Designing a nanobody against an ACT domain-containing protein

The target is an ACT domain-containing protein from Hyphomicrobiales: MTNLAQPFVLTLTCDDRAGIVAAVTSQLHVLDTNIVESNQYWDRATNCFFMRIAFTPSGETSADRIERGLAPVLGQFEMQGRLIDCRKVTS

The starting binder is a nanobody, numbered sequentially along its chain: QVQLQESGGGLVQPGGSLRLSCAASGSDDPFAVMGWYRQPPGKQREWVATININGIAGYADSVKGRFAISRDNAKNTVYLQMNDLKPEDTAVYYCNALSRRIDSWGQGTQVTVSS

The predicted pose of the binder on its target:
Amino acid sequence: MTNLAQPFVLTLTCDDRAGIVAAVTSQLHVLDTNIVESNQYWDRATNCFFMRIAFTPSGETSADRIERGLAPVLGQFEMQGRLIDCRKVTS
Amino acid sequence: QVQLQESGGGLVQPGGSLRLSCAASGSDDPFAVMGWYRQPPGKQREWVATININGIAGYADSVKGRFAISRDNAKNTVYLQMNDLKPEDTAVYYCNALSRRIDSWGQGTQVTVSS
């Protein structure tokens, strides 16, 4: 079953720091998105943080607009990020 | 209709400082994100600094420690304090403001760092 008609997938990596998840999810909220799936992993041995978030926008938008909206948070935490636009027609 | 008014650009010597301002009109609500991008001569536009409504700010590596972004939500205005300017900072600087369905750009202000 695929009820994700227009998902974006964001993957992030950085050194772990307090507040990453809260900052990322709060920023997605102000960009008017709905989080569908969120997975986080913290490797204590390497202090590496990984996060994958699937979300859908409430209205028409672009990957560029979402990236610009996330830039303050990605920059604050010095994240490497990749945004994938999964809004492909499946019929 | 949202409009962005930029100011503060100009010519400065290496090591100098400039402060850019960008005031937004036509929206009663604060923008989710405001920020500065720049287009150096002959290059693509690149991210400089952005700040969200809660004051979380991010910077490109090339400007960290030299530039400071701030915003005044009551005035719908974003500022960029640029210190220790280098010739590589020469570009047209653009203001951007985002909210739910608004994505507005200023006309750009020229910053030139030259002896």

Every structure and binding outcome here is a computed prediction, not an experimental measurement.

1. Q: What happens when binder threonine 50, in CDR2, changes to tyrosine?

A: The mutation is expected to hurt relative to the baseline, the best design so far. Thr50 rests against target Pro72, whereas the variant has no reliable placement. An aromatic ring may be too bulky here.

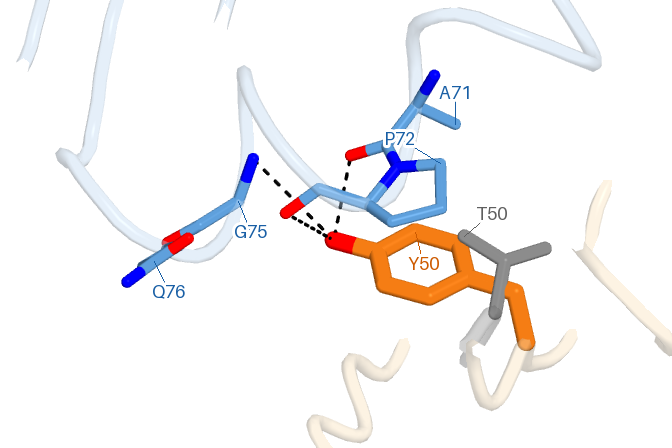
Thr50 (old side chain, gray) to tyrosine (new, orange), with target Ala71, Pro72, Gly75 and Gln76 (blue). The close-ups each come from a single predicted structure, whose polar contacts are dashed; the text goes by what most predictions agree on, which may be fewer bonds.

2. Q: How does changing arginine 100 to lysine in CDR3 affect the binder?

A: Predicted binding is about level, so Arg100 stays. Lysine only packs against target Asp32, where arginine forms a salt bridge, but the backbone hydrogen bond to target Arg65 survives. The bridge seems dispensable with lysine in place.

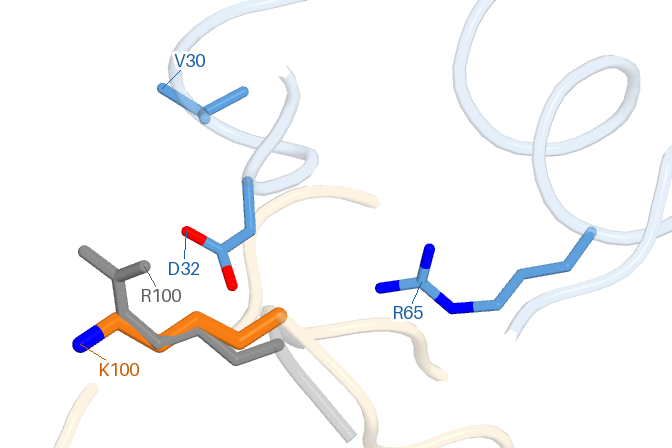
Arg100 to lysine, with target Val30, Asp32 and Arg65.

3. Q: What comes of changing binder valine 33 to threonine in CDR1?

A: Little change is predicted, and Val33 stays. The similarly shaped threonine still touches target Gly69 and Pro72 and adds a hydrogen bond to target Gln27. That bond may merely repay the cost of taking a hydroxyl out of water.

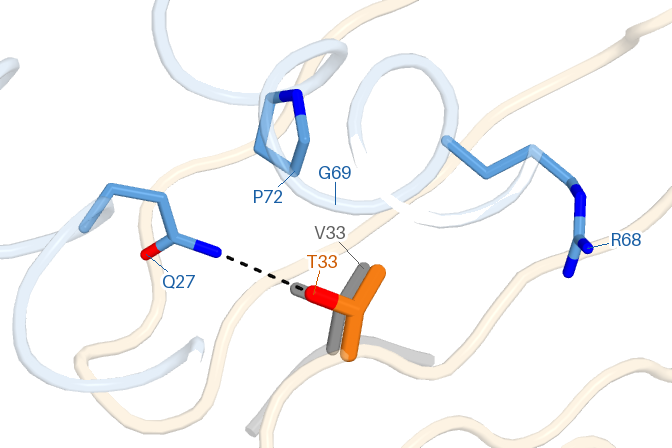
Val33 to threonine, with target Gln27, Arg68, Gly69 and Pro72.

4. Q: And binder isoleucine 102 to glutamine, in CDR3?

A: This is a predicted loss. Ile102 only grazes target Arg65, yet the variant cannot be positioned with confidence. So faint a contact does not explain the result.

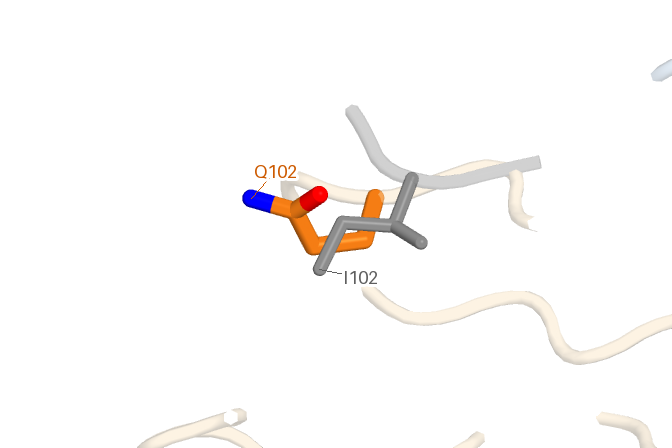
Ile102 to glutamine, with no target residue close enough to draw.

5. Q: How does the binder fare with asparagine 52 changed to histidine in CDR2?

A: Histidine is expected to hurt. Asn52 hydrogen-bonds to target Gln27 and lies against target Pro72, while the variant's placement is uncertain. Histidine can also form hydrogen bonds, but its larger ring may not fit.

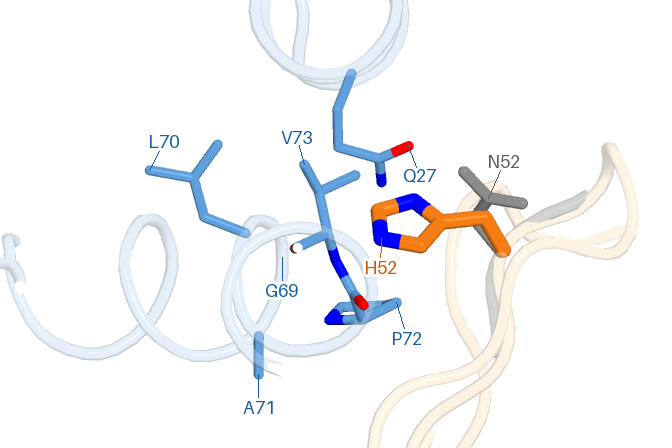
Asn52 to histidine, laid onto the earlier design's pose, with target residues including Gln27, Pro72 and Val73.

6. Q: What about binder isoleucine 102 to proline?

A: A loss is predicted, with no dependable model of the complex. Since both glutamine and proline fare worse, Ile102 may support the shape of CDR3 more than it grips target Arg65.

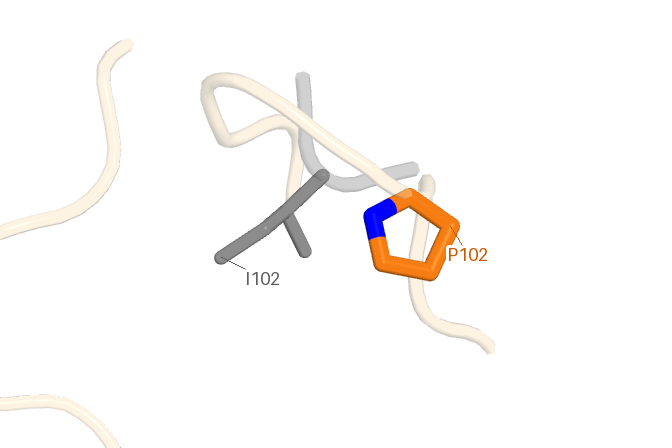
Ile102 to proline, with no target residue near enough to show.

7. Q: What follows from changing binder phenylalanine 31 to leucine in CDR1?

A: The mutation is expected to help, and Leu31 joins the baseline. Neither hydrophobic side chain touches the target consistently, so the contacts offer no explanation. An indirect effect on the loop is possible.

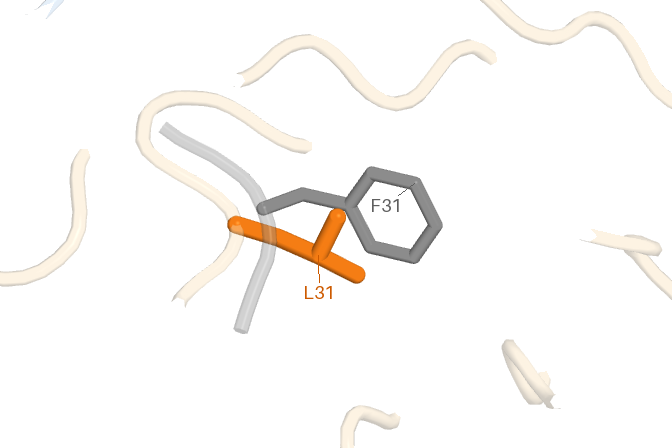
Phe31 to leucine, with no target residue within drawing range.

8. Q: What does changing serine 99 to alanine do in the binder's CDR3?

A: It brings a predicted loss and an uncertain binding position. Ser99 makes a backbone hydrogen bond to target Arg65, which alanine could in principle keep. The missing hydroxyl may help hold the loop in shape.

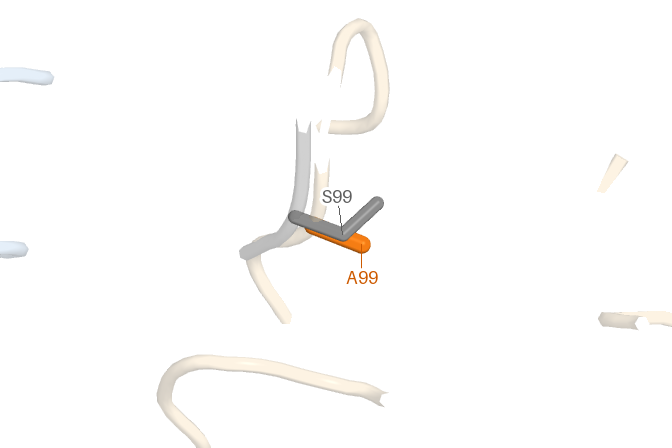
Ser99 to alanine, with no target residue close enough to appear.

9. Q: What is the effect of changing binder alanine 57 to threonine in CDR2?

A: This variant is a predicted loss, with no trustworthy pose. Ala57 just brushes target Pro72 and Gln76. A branched side chain might crowd that approach or alter the local backbone.

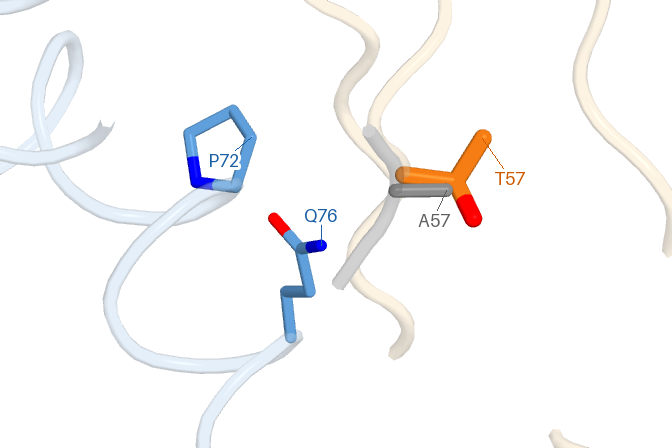
Ala57 to threonine, with target Pro72 and Gln76.

10. Q: How does changing binder asparagine 52 to tyrosine turn out?

A: Tyrosine is expected to hurt badly. Asn52 fits against target Gln27 and Pro72, hydrogen-bonding to the former, but the variant finds no convincing placement. As with histidine, bulk is a plausible cause.

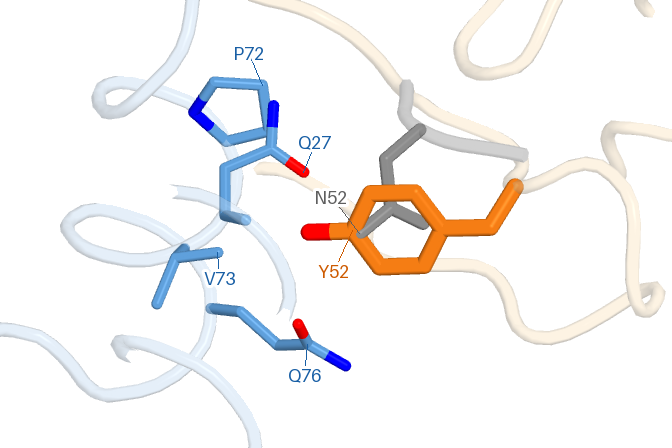
Asn52 to tyrosine, with target Gln27, Pro72, Val73 and Gln76.

11. Q: What happens when binder arginine 100 changes to glycine?

A: The result is a predicted loss. The backbone bond to target Arg65 remains, but the packing and salt bridge with target Asp32 vanish. Binder Leu98 gains contact with Arg65, while binder Ser99 loses its bond to it and binder Val33 leaves target Pro72. A more flexible loop may unsettle this baseline's interface.

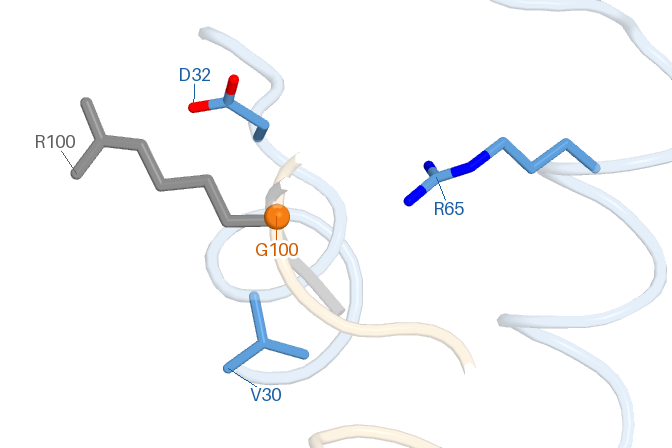
Arg100 to glycine, with target Val30, Asp32 and Arg65.

12. Q: What does changing isoleucine 56 to methionine in CDR2 do for the binder?

A: It gives a large predicted gain, and Met56 is carried forward with Leu31. Isoleucine touches target Val73 and Gln76; methionine keeps Gln76 and trades Val73 for target Ala23 and Phe77. The backbone of binder Ala57 also gains hydrogen bonding to Gln76. The longer, unbranched chain probably reaches a hydrophobic patch and lets CDR2 settle against the helix.

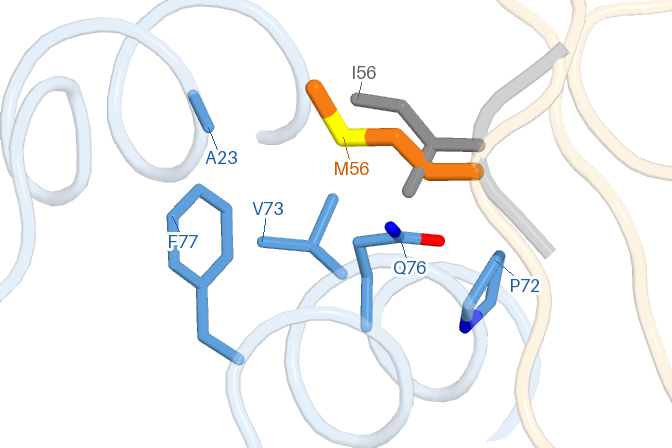
Ile56 to methionine, with target Ala23, Pro72, Val73, Gln76 and Phe77.

13. Q: And binder aspartate 103 to tryptophan, in CDR3?

A: A large loss is predicted. Asp103 forms a salt bridge with target Arg68, and the variant cannot be placed reliably. Lost charge, added bulk or both could be responsible.

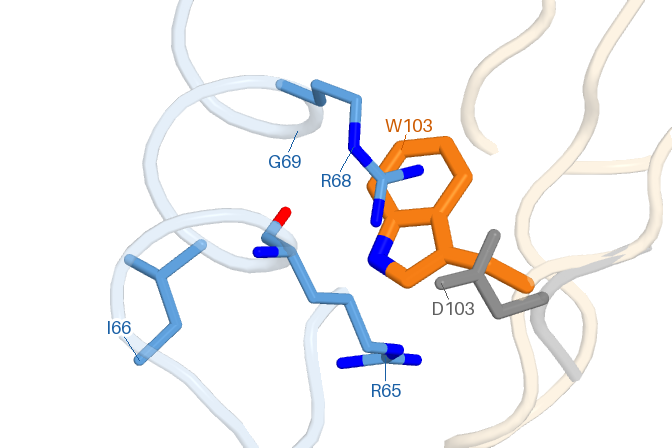
Asp103 to tryptophan, laid onto the earlier design's pose, with target Arg65, Ile66, Arg68 and Gly69.

14. Q: How does binder arginine 100 to glycine fare with Met56 present?

A: This time the prediction is essentially unchanged, and Arg100 stays. Contact with target Asp32 again disappears and the backbone bond to target Arg65 holds, but the other contacts now survive. Firmer anchoring by CDR2 may make the arginine less important.

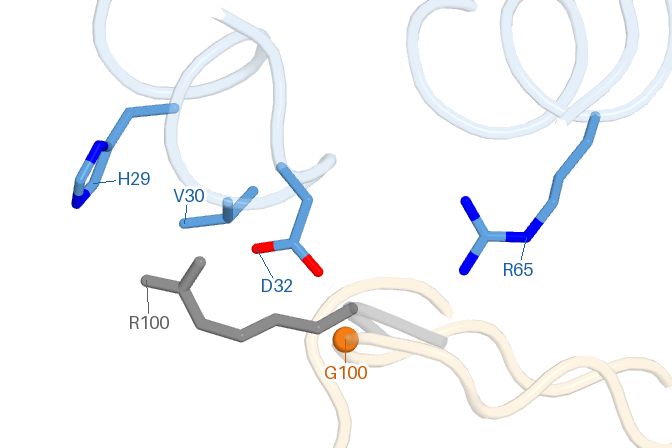
Arg100 to glycine, with target His29, Val30, Asp32 and Arg65.

15. Q: What comes of changing binder glycine 58 to arginine in CDR2?

A: This is a large predicted loss. Glycine skims target Ala71, Pro72 and Gly75, whereas arginine presses on Ala71 and Gly75. Binder framework residue Trp47 loses Ala71, binder Met56 shifts from target Ala23 toward Pro72 and Val73, and binder Ala57 loses its backbone-to-backbone bond with target Gln76. The long side chain seems to wedge CDR2 out of position.

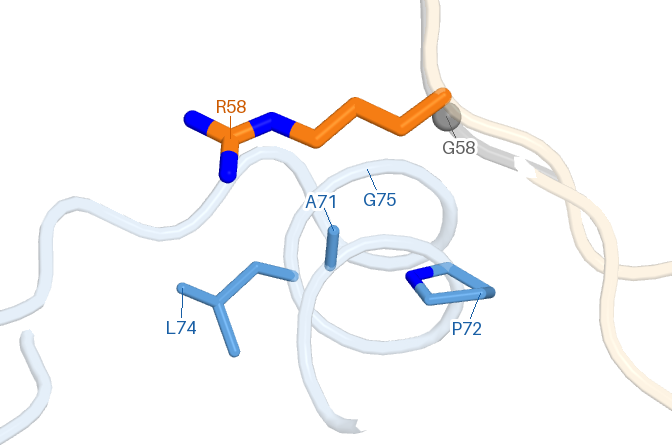
Gly58 to arginine, with target Ala71, Pro72, Leu74 and Gly75.

16. Q: What about binder asparagine 52 to methionine?

A: The mutation is expected to hurt greatly. Methionine still touches target Gln27 and Pro72, but the hydrogen bond to Gln27 is gone. Binder Met56 slips from target Ala23 and Phe77 to Val73, and binder Val33 leaves target Gly69. With histidine and tyrosine also worse, this site appears to favor a compact polar residue.

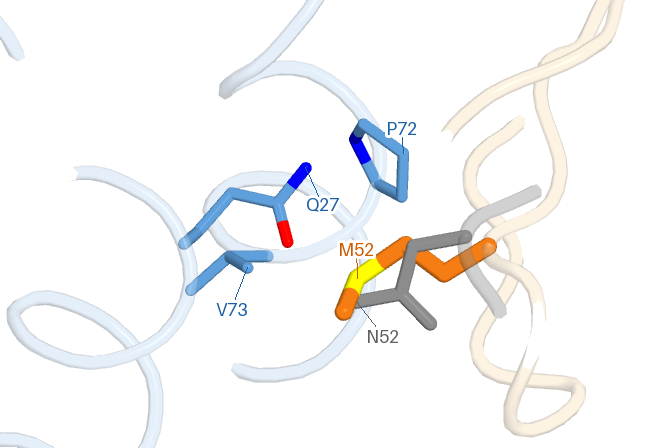
Asn52 to methionine, with target Gln27, Pro72 and Val73.

17. Q: How does the binder respond to changing serine 99 to arginine?

A: Arginine is expected to hurt. The backbone bond to target Arg65 persists, but binder framework residue Trp105 loses its packing on target Arg68. Alanine also fares worse, so serine's small, polar side chain may suit the loop's shape.

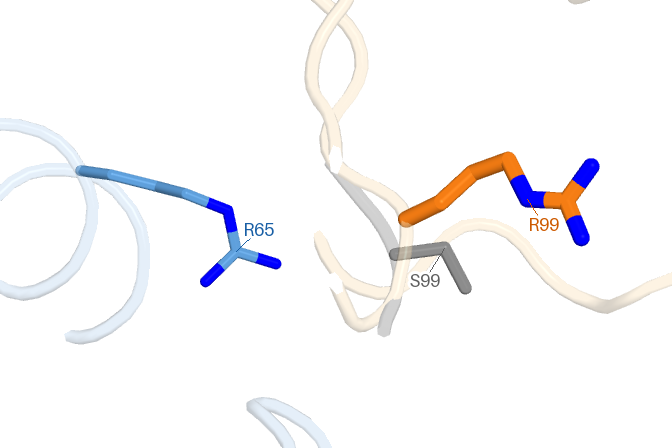
Ser99 to arginine, with target Arg65.

18. Q: What follows from changing binder asparagine 96 to serine in CDR3?

A: The variant is predicted to be roughly neutral, and Asn96 stays. Asparagine hydrogen-bonds to target Arg68, which the shorter serine hardly reaches. Other binder residues surrounding Arg68 may be enough to hold it.

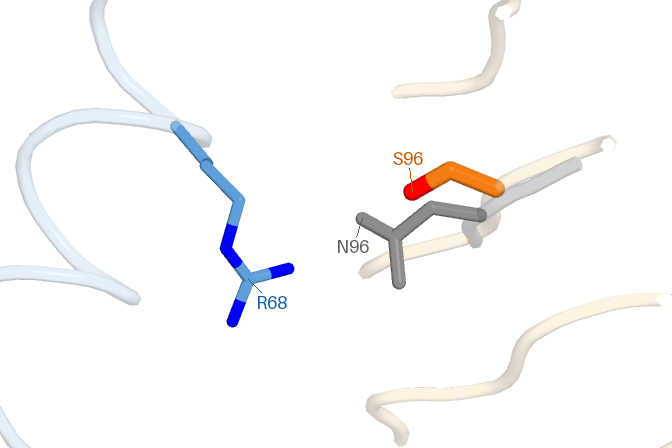
Asn96 to serine, with target Arg68.

19. Q: What is the effect of changing binder alanine 57 to serine?

A: No real difference is predicted, so Ala57 stays. Both residues hydrogen-bond to target Gln76 through the backbone, which likely explains the tolerance. Threonine's predicted loss comes from a baseline without Met56, so the comparison is imperfect.

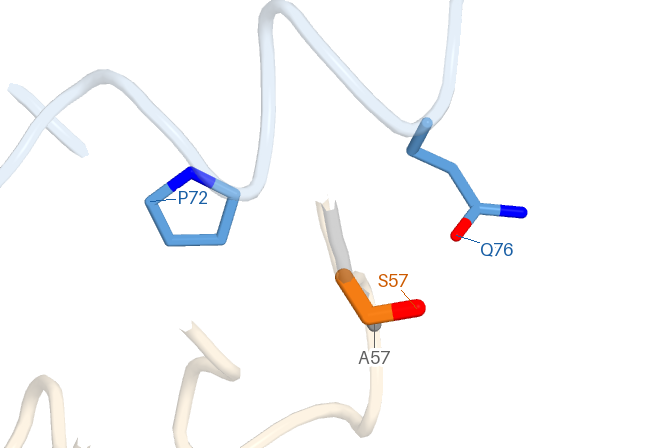
Ala57 to serine, with target Pro72 and Gln76.

The best design combines phenylalanine 31 to leucine with isoleucine 56 to methionine. It is a large predicted gain over the start, with a moderately confident modelled interface: QVQLQESGGGLVQPGGSLRLSCAASGSDDPLAVMGWYRQPPGKQREWVATININGMAGYADSVKGRFAISRDNAKNTVYLQMNDLKPEDTAVYYCNALSRRIDSWGQGTQVTVSS

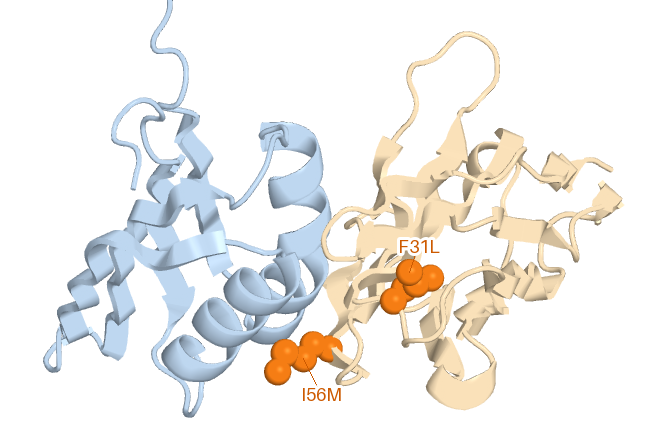
The whole final complex, with the target pale blue, the binder pale orange and the changed side chains, Leu31 and Met56, as orange spheres.

Against this mostly helical site, the predictions favor a flexible hydrophobic side chain at binder position 56, reaching target Ala23 and Phe77, with the backbone at 57 bonded to target Gln76. Around it they favor compact residues: Thr50 on target Pro72, Asn52 bonded to target Gln27, alanine or serine at 57, and glycine at 58. Leucine is preferred to phenylalanine at 31, for reasons the contacts do not reveal.

In CDR3, the predictions favor keeping Asp103 paired with target Arg68, which binder Tyr37, Leu98 and Trp105 also pack against. They favor retaining Ser99, whose backbone bonds to target Arg65, and Ile102, despite its slight contact. The side chains at 33, 96 and, with Met56 present, 100 allow some latitude. The changes to avoid are added bulk at 50, 52 and 58, and replacements that may disturb CDR3 at 99, 102 and 103.